# Substitutions in a minibinder designed against SlyA

The target is the transcriptional regulator SlyA from Luteimicrobium: MTTTSASDACRRVDLGQSLGILLRRWHDAVDLALAGIPHGPRGFQVLGAVVHDAPPTQAALAESLGIDRTVMTYLLDDLVAEGLVERREAEHDRRARRVVATASGRAALRRFEDAVRVAEQSVLCGLDDDERELLQRLVRRSAHASASSPT

The starting design is a 93-residue minibinder: MEELEKKLKAKIKKFKEYFPQLKTQNQREELIIAFIGQAKFLLFKNRKELTRKEKEELLQMIEKDILPILGDDEEDKEFFKKQFKKLRKAILA

Computed backbone of the complex, before any changes:
């Protein structure tokens, strides 16, 4: 005669609620950290892609981020107006534009990256450094894992 | 106040120029989000220099000027109103 462990029936009753609380805190903290860049998190994403990926054209930038080309033009106009990026001719097609970061844009990106890091640490303030690093690795792994992982 | 209002009206004019070019609901929603983000940036940057009444007047102007640009599409209007409610909360808090 086999017996079923009682622990199999009751676990993690508040996981979804806890993740929801943390996600809301994350959104609030990151929104505040990115209040100083046009378009907030979206502007930060675009500026980061320009600096780190150096896309060959504005069209390639839009494609890499999954953003419509017209919407990308709209976003970039504001980043240009704030002096964070500028448009130049693409190297292989004078009719195409590429986007490059200004010195101010590169400096701003570093400041915003640091602000986001601090903000994210504050979301997990109940954890020590080792626990925070572990949680971040586990969450990243879980978010990118195949659906077959828990079976 | 007058300089910020001029900047906001310029962004509304750009929105009006670009919005009709978008063919899918997802693209239209993306431009609405982008506009709300820029309006939030401009209002937040200047919030300490504005009274609550002035903030409400600028927010009312934005809503009044954007809604006609969305046309008769109820999904676009409802999406904008949802995003605009978040903007109001953030600015008037």
């Amino acid at each position: 005669m086999t017996t079923t462990s009682a622990s199999d029936a009751c676990r993690r009753v508040d996981l979804g609620q806890s993740l929801g609380i943390l996600l809301r805190r994350w959104h609030d903290a990151v929104d505040l950290a990115l209040a100083g860049i046009p378009h907030g998190p979206r502007g930060f994403q675009v500026l980061g892609a320009v600096v780190h990926d150096a896309p060959p054209t504005q069209a390639a930038l839009a494609e890499s981020l999954g953003i419509d080309r017209t919407v990308m033009t709209y976003l970039l106009d504001d980043l240009v107006a704030e002096g964070l990026v500028e448009r130049r001719e693409a190297e292989h097609d004078r009719r195409a534009r590429r986007v490059v970061a200004t010195a101010s844009g590169r400096a701003a990106l570093r400041r915003f990256e640091d602000a986001v890091r601090v903000a994210e640490q504050s979301v997990l303030c109940g954890l020590d450094d080792d626990e925070r690093e572990l949680l971040q690795r586990l969450v990243r792994r879980s978010a990118h894992a195949s659906a077959s992982s828990p079976t | 106040m007058e300089e910020l209002e001029k900047k906001l009206k310029a962004k509304i004019k750009k929105f009006k120029e670009y919005f009709p070019q978008l063919k899918t609901q997802n693209q239209r929603e993306e431009l609405i989000i982008a506009f709300i983000g820029q309006a939030k940036f401009l209002l937040f940057k200047n919030r300490k220099e504005l009274t609550r009444k002035e903030k409400e007047e600028l927010l009312q102007m934005i809503e009044k000027d954007i809604l006609p640009i969305l046309g008769d599409d109820e999904e676009d209007k409802e999406f904008f109103k949802k995003q605009f409610k978040k903007l109001r909360k953030a600015i008037l808090a």

The site comprises a target helix bearing T70, V71, Y74, D77, D78 and E82, and loop residues including A35 to H39 and D68. The binder meets it mainly through its first two helices. All structures and outcomes here come from computation, and no affinity is measured. Each round alters the running best, initially the starting design.

## Round 1: K11H

Binder K11, in helix 1, forms a salt bridge with target D78. Modeling suggests that, upon K11H, the binder roughly retains its affinity, and the running best stays. Histidine only grazes target Y74 and D78, but binder K14 now pairs with D78 and hydrogen-bonds to the Y74 backbone, which may compensate.

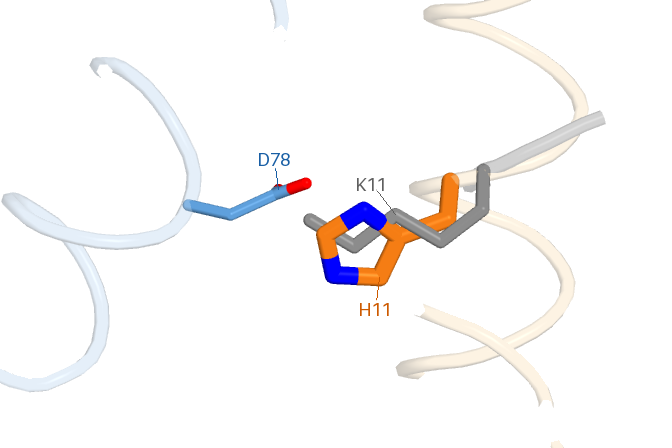
K11H beside target D78, with the old side chain gray, the new one orange and target residues blue. Only one of the repeated predictions is pictured each time, with dashes for its possible hydrogen bonds; the text goes by what most predictions agree on, which may be fewer bonds.

## Round 2: F41W

Binder F41, in helix 2, rests against target G36, I37, P38 and E82. Our model suggests that F41W hinders recognition of the target, so it is not kept. Tryptophan holds P38 and E82 but loses G36 and I37, perhaps because the larger ring seats poorly against the loop in this design.

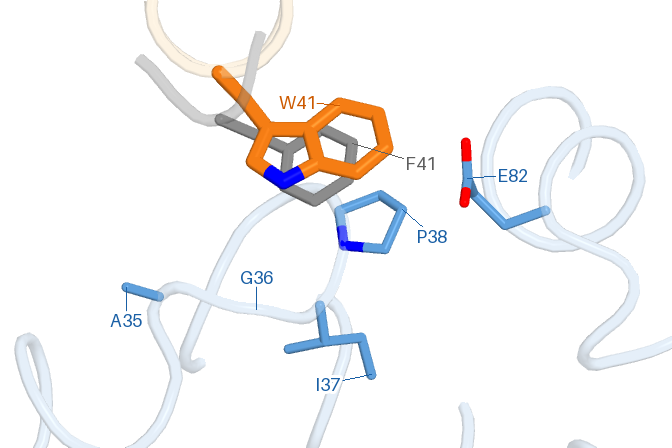
F41W with target A35 to P38 and E82.

## Round 3: Q38Y

Binder Q38, in helix 2, lies against target D78. Q38Y makes for a better predicted binder and becomes the running best. Tyrosine still touches D78, while binder K11 gains a hydrogen bond to the backbone of target Y74 and binder F15 meets its side chain. The benefit may thus be indirect, with helix 1 settling around Y74.

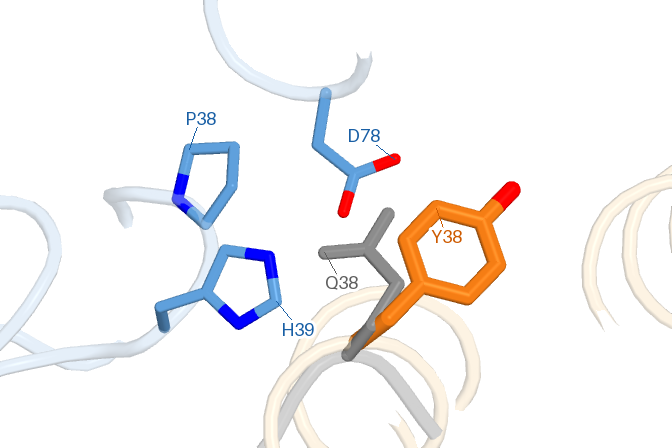
Q38Y with target P38, H39 and D78.

## Round 4: K14L+F41A

Binder K14, in helix 1, touches target Y74, and binder F41 covers target G36 to P38 and E82. The K14L+F41A variant is expected to lose much of its affinity and is discarded. It cannot be placed reliably on the target. Losing the aromatic ring is a plausible cause, but the substitutions are not separated.

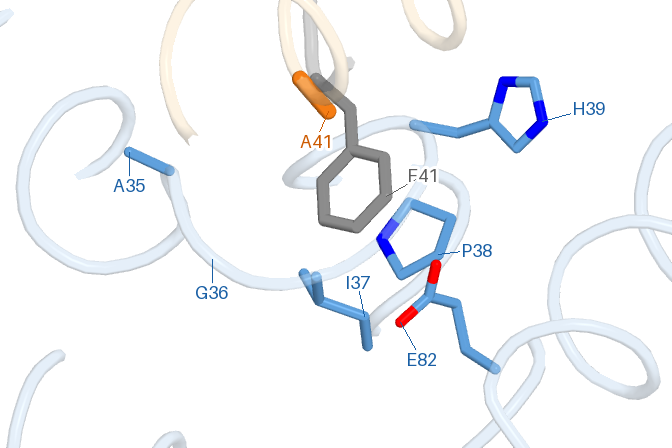
F41A with target A35 to H39 and E82.

## Round 5: A34W

Binder A34, in helix 2, sits against target Y74 and L75, and its backbone hydrogen-bonds to target H39. In the A34W variant, the modeled association is far weaker than in the running best, which stands. Tryptophan reaches target H39, R42, V71, Y74 and L75, but the backbone bond disappears and binder F44 leaves target A35. Its bulk probably wedges the surfaces apart.

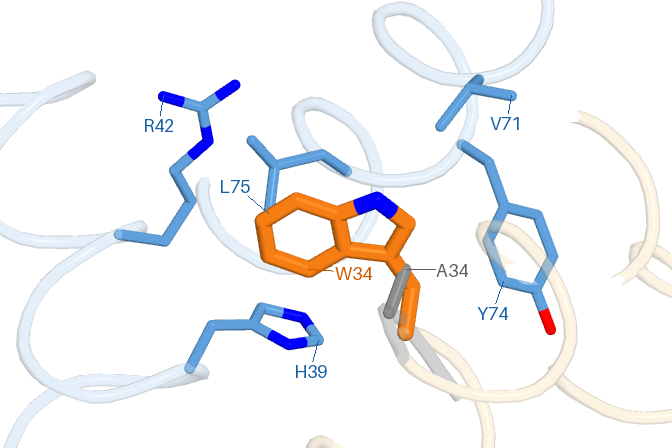
A34W with target H39, R42, V71, Y74 and L75.

## Round 6: A34M

A34M puts a flexible chain in place of the same alanine beside target H39, Y74 and L75. Modeling suggests a large loss of affinity, and alanine stays. Methionine touches these residues and target V71, yet the backbone bond and the contact of binder F44 again vanish. Flexibility apparently cannot offset the added volume.

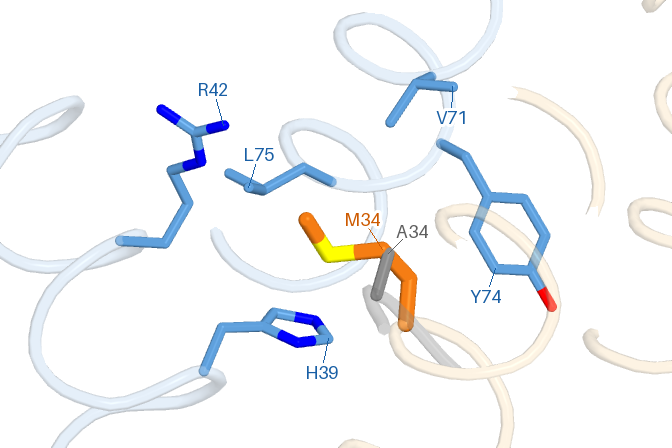
A34M with target H39, R42, V71, Y74 and L75.

## Round 7: G37A

Binder G37, in helix 2, only brushes target H39. Our model suggests that G37A hinders recognition, and it is dropped. The methyl group meets H39 and binder Y38 gains contacts with target P38 and E82, but binder F44 loses target A35. A group that cannot hydrogen-bond to H39 may shift the helix for little return.

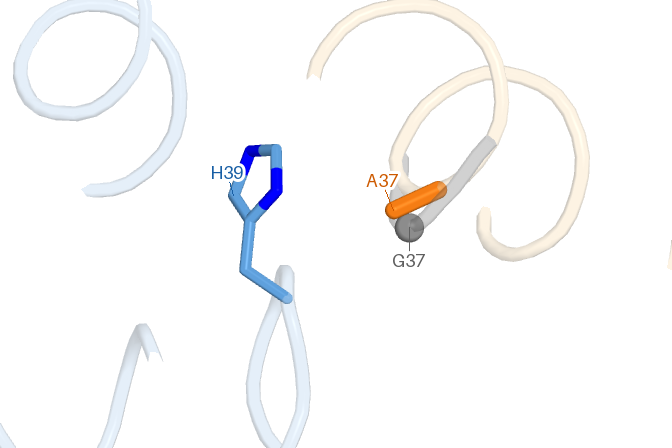
G37A beside target H39.

## Round 8: F41W

F41W is now made alongside binder Y38, with F41 still against target G36 to P38 and E82. It makes for a better predicted binder and joins the running best. Tryptophan touches target I37 as well as P38 and E82, although binder Y18 loses target T73. Only Q38Y distinguishes this from round 2, so that tyrosine presumably helps the larger ring fit.

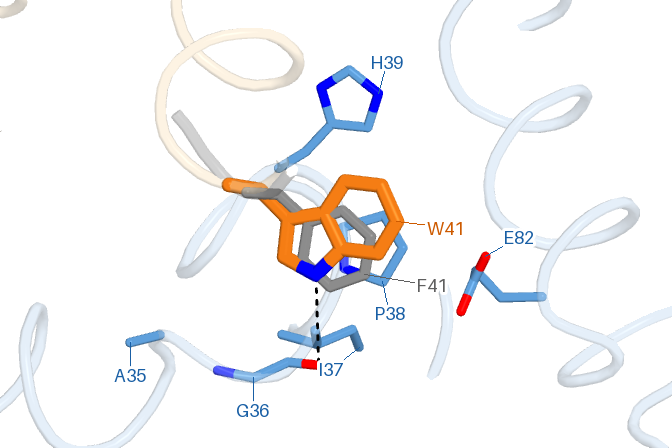
F41W with target A35 to H39 and E82.

## Round 9: Y18H+F35N

Binder Y18, in helix 1, contacts target T70 and Y74, and binder F35, in helix 2, also touches Y74. The Y18H+F35N variant is predicted to lose affinity and is set aside. Asparagine touches and hydrogen-bonds to Y74, but histidine keeps only T70, and binder K14 also leaves Y74. Thinner nonpolar cover around that ring may be responsible, though neither substitution is isolated.

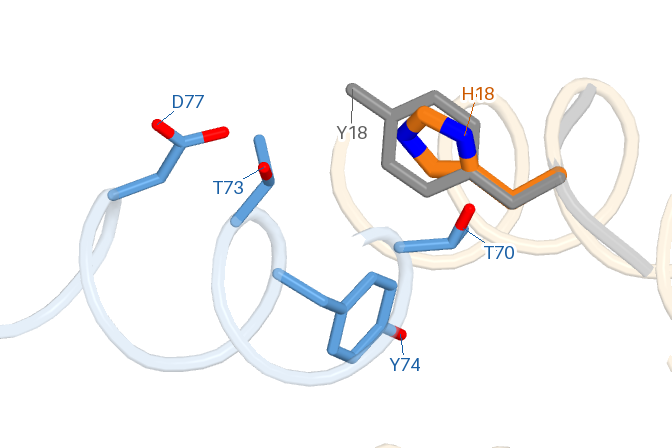
Y18H with target T70, T73, Y74 and D77.

## Round 10: K11H

K11H is applied again, now that binder K11 both pairs with target D78 and lies along target Y74, with backbone hydrogen bonding. The computed association is far weaker than in the running best, so lysine stays. Histidine hydrogen-bonds to both residues but loses the salt bridge and backbone bonding, and binder F35 leaves Y74. Lysine seems to have more to lose here than in round 1.

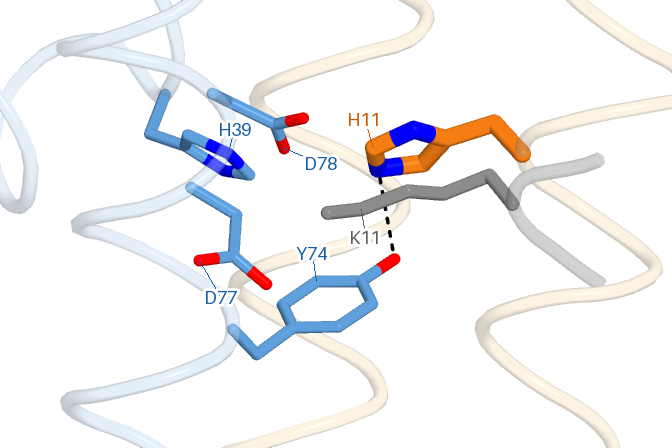
K11H with target H39, Y74, D77 and D78.

## Round 11: K11Y

K11Y replaces the same lysine linking target Y74 and D78. Modeling suggests that the binder loses affinity, and the substitution is rejected. Tyrosine touches and hydrogen-bonds to both, while binder K14 takes over the salt bridge and the bond to the Y74 backbone. However, binder L31 leaves target V71 and binder F35 leaves Y74, so the ring may disturb nearby packing.

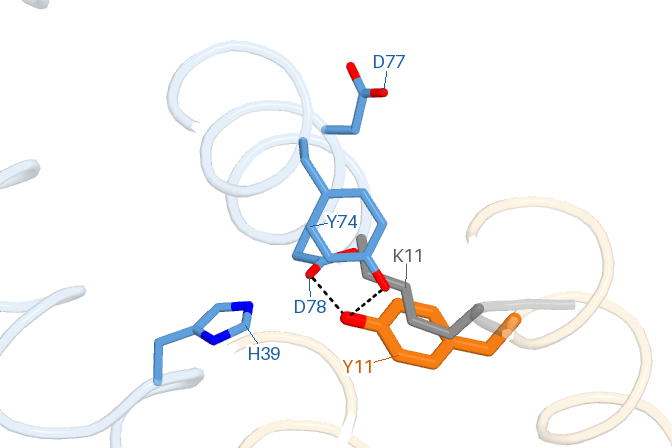
K11Y with target H39, Y74, D77 and D78.

## Round 12: F44H

Binder F44, in helix 2, leans on target A35. Our model suggests that F44H has little effect on recognition, and phenylalanine is retained. Histidine scarcely reaches A35, implying that this contact alone contributes little.

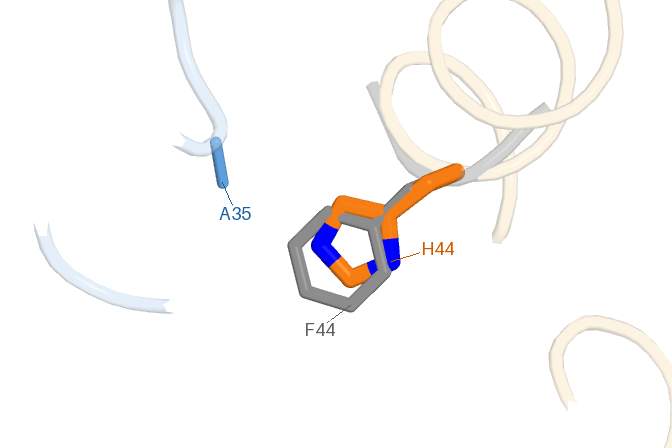
F44H beside target A35.

## Round 13: F35L+K45E

Binder F35 touches target Y74, and binder K45, in helix 2, forms a salt bridge with target E82. F35L+K45E makes for an essentially unchanged binder in the prediction and is not adopted. Leucine only skims Y74, and glutamate loses the bridge, grazing target A35 and G36. New contacts, from binder Y18 to target T73 and binder W41 to G36, may balance these losses.

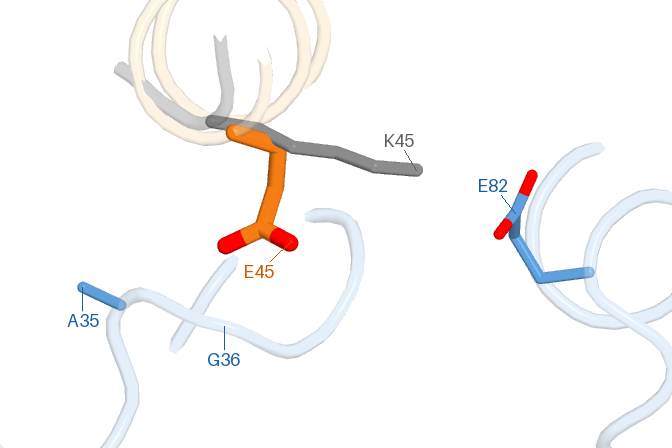
K45E with target A35, G36 and E82.

## Round 14: A34N

A34N introduces an amide where binder A34 touches target Y74 and bonds through its backbone to target H39. The variant is expected to lose affinity sharply and is discarded. Asparagine keeps Y74 but loses the H39 bond, like tryptophan and methionine. Even a modest enlargement seems too much here.

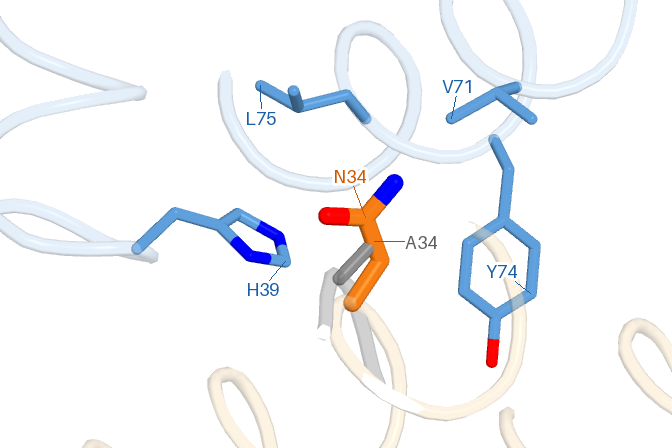
A34N with target H39, V71, Y74 and L75.

## Round 15: I33D+G37S

In helix 2, binder I33 has no lasting target contact, and G37 lies just within reach of target H39. In the I33D+G37S variant, the predicted association is stronger, making it the running best. Aspartate also lacks a stable contact, whereas serine touches and hydrogen-bonds to H39. Binder Y18 regains target T73, and binder E30 bonds to the backbone of target D68. The hydroxyl may supply what alanine could not, but I33D could also contribute.

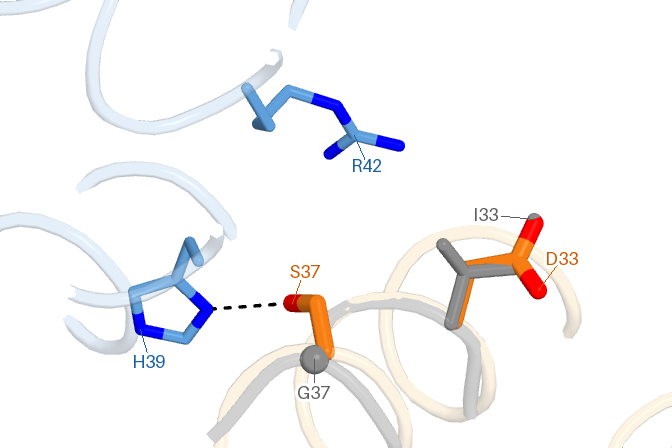
G37S and I33D with target H39 and R42.

## Round 16: K14Q+D33E

Binder K14 lies against target Y74, while binder D33 makes no persistent target contact. Modeling suggests that, upon K14Q+D33E, affinity is about the same, and the running best is unchanged. Glutamine keeps Y74 and hydrogen-bonds to target D77, and glutamate brushes target R42. Position 14 apparently does not need a charge in this setting.

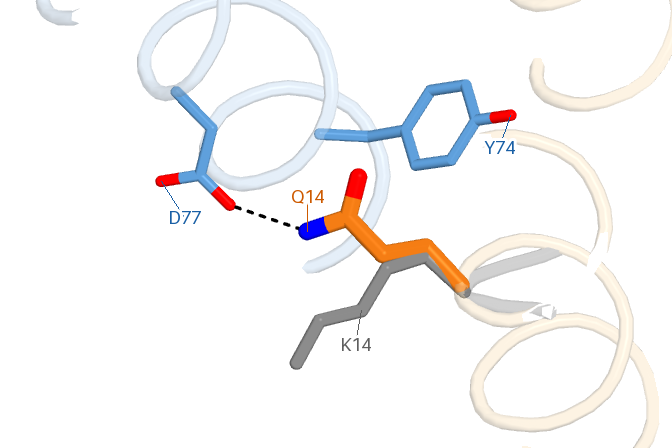
K14Q with target Y74 and D77.

## Round 17: L31E

Binder L31, in helix 2, nestles against target V71 and Y74. Our model suggests that L31E severely hinders recognition, so leucine stays. The binder shifts, glutamate hydrogen-bonds to target H39 instead, and binder K11 loses Y74. A carboxylate is probably too costly to bury on this nonpolar patch.

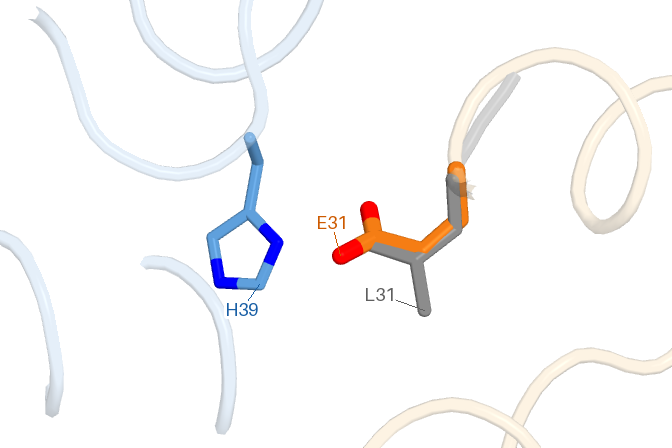
L31E beside target H39, with the old binder laid onto the new pose.

## What the target favors

The best design carries I33D+G37S+Q38Y+F41W and is predicted, with a confidently modeled interface, to bind far better than the start: MEELEKKLKAKIKKFKEYFPQLKTQNQREELIDAFISYAKWLLFKNRKELTRKEKEELLQMIEKDILPILGDDEEDKEFFKKQFKKLRKAILA

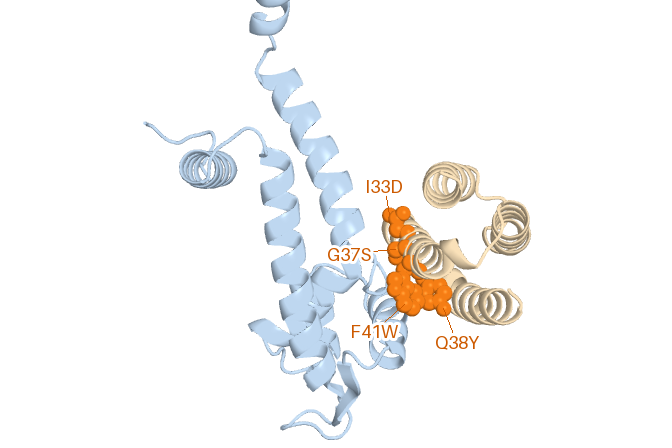
The final complex, with the target pale blue, the binder pale orange and side chains that differ from the start as orange spheres.

The predictions favor a binder that surrounds target Y74 with nonpolar surface, supplied by F15, Y18 and L31, with L31 also covering target V71. Binder position 11 is best left as lysine, linking the Y74 backbone to target D78. Beside target H39, they favor alanine at binder position 34 and serine at 37, the latter tested only with I33D. Tyrosine is preferred at binder position 38, against target H39 and D78, and in its presence tryptophan at 41, against target I37, P38 and E82.

Binder positions 14, 33, 35, 44 and 45 appear more tolerant, although most were varied only in pairs. The predictions argue against enlarging binder A34, putting an acid at 31, placing alanine at 37, or exchanging K11 for a ring once it engages target Y74.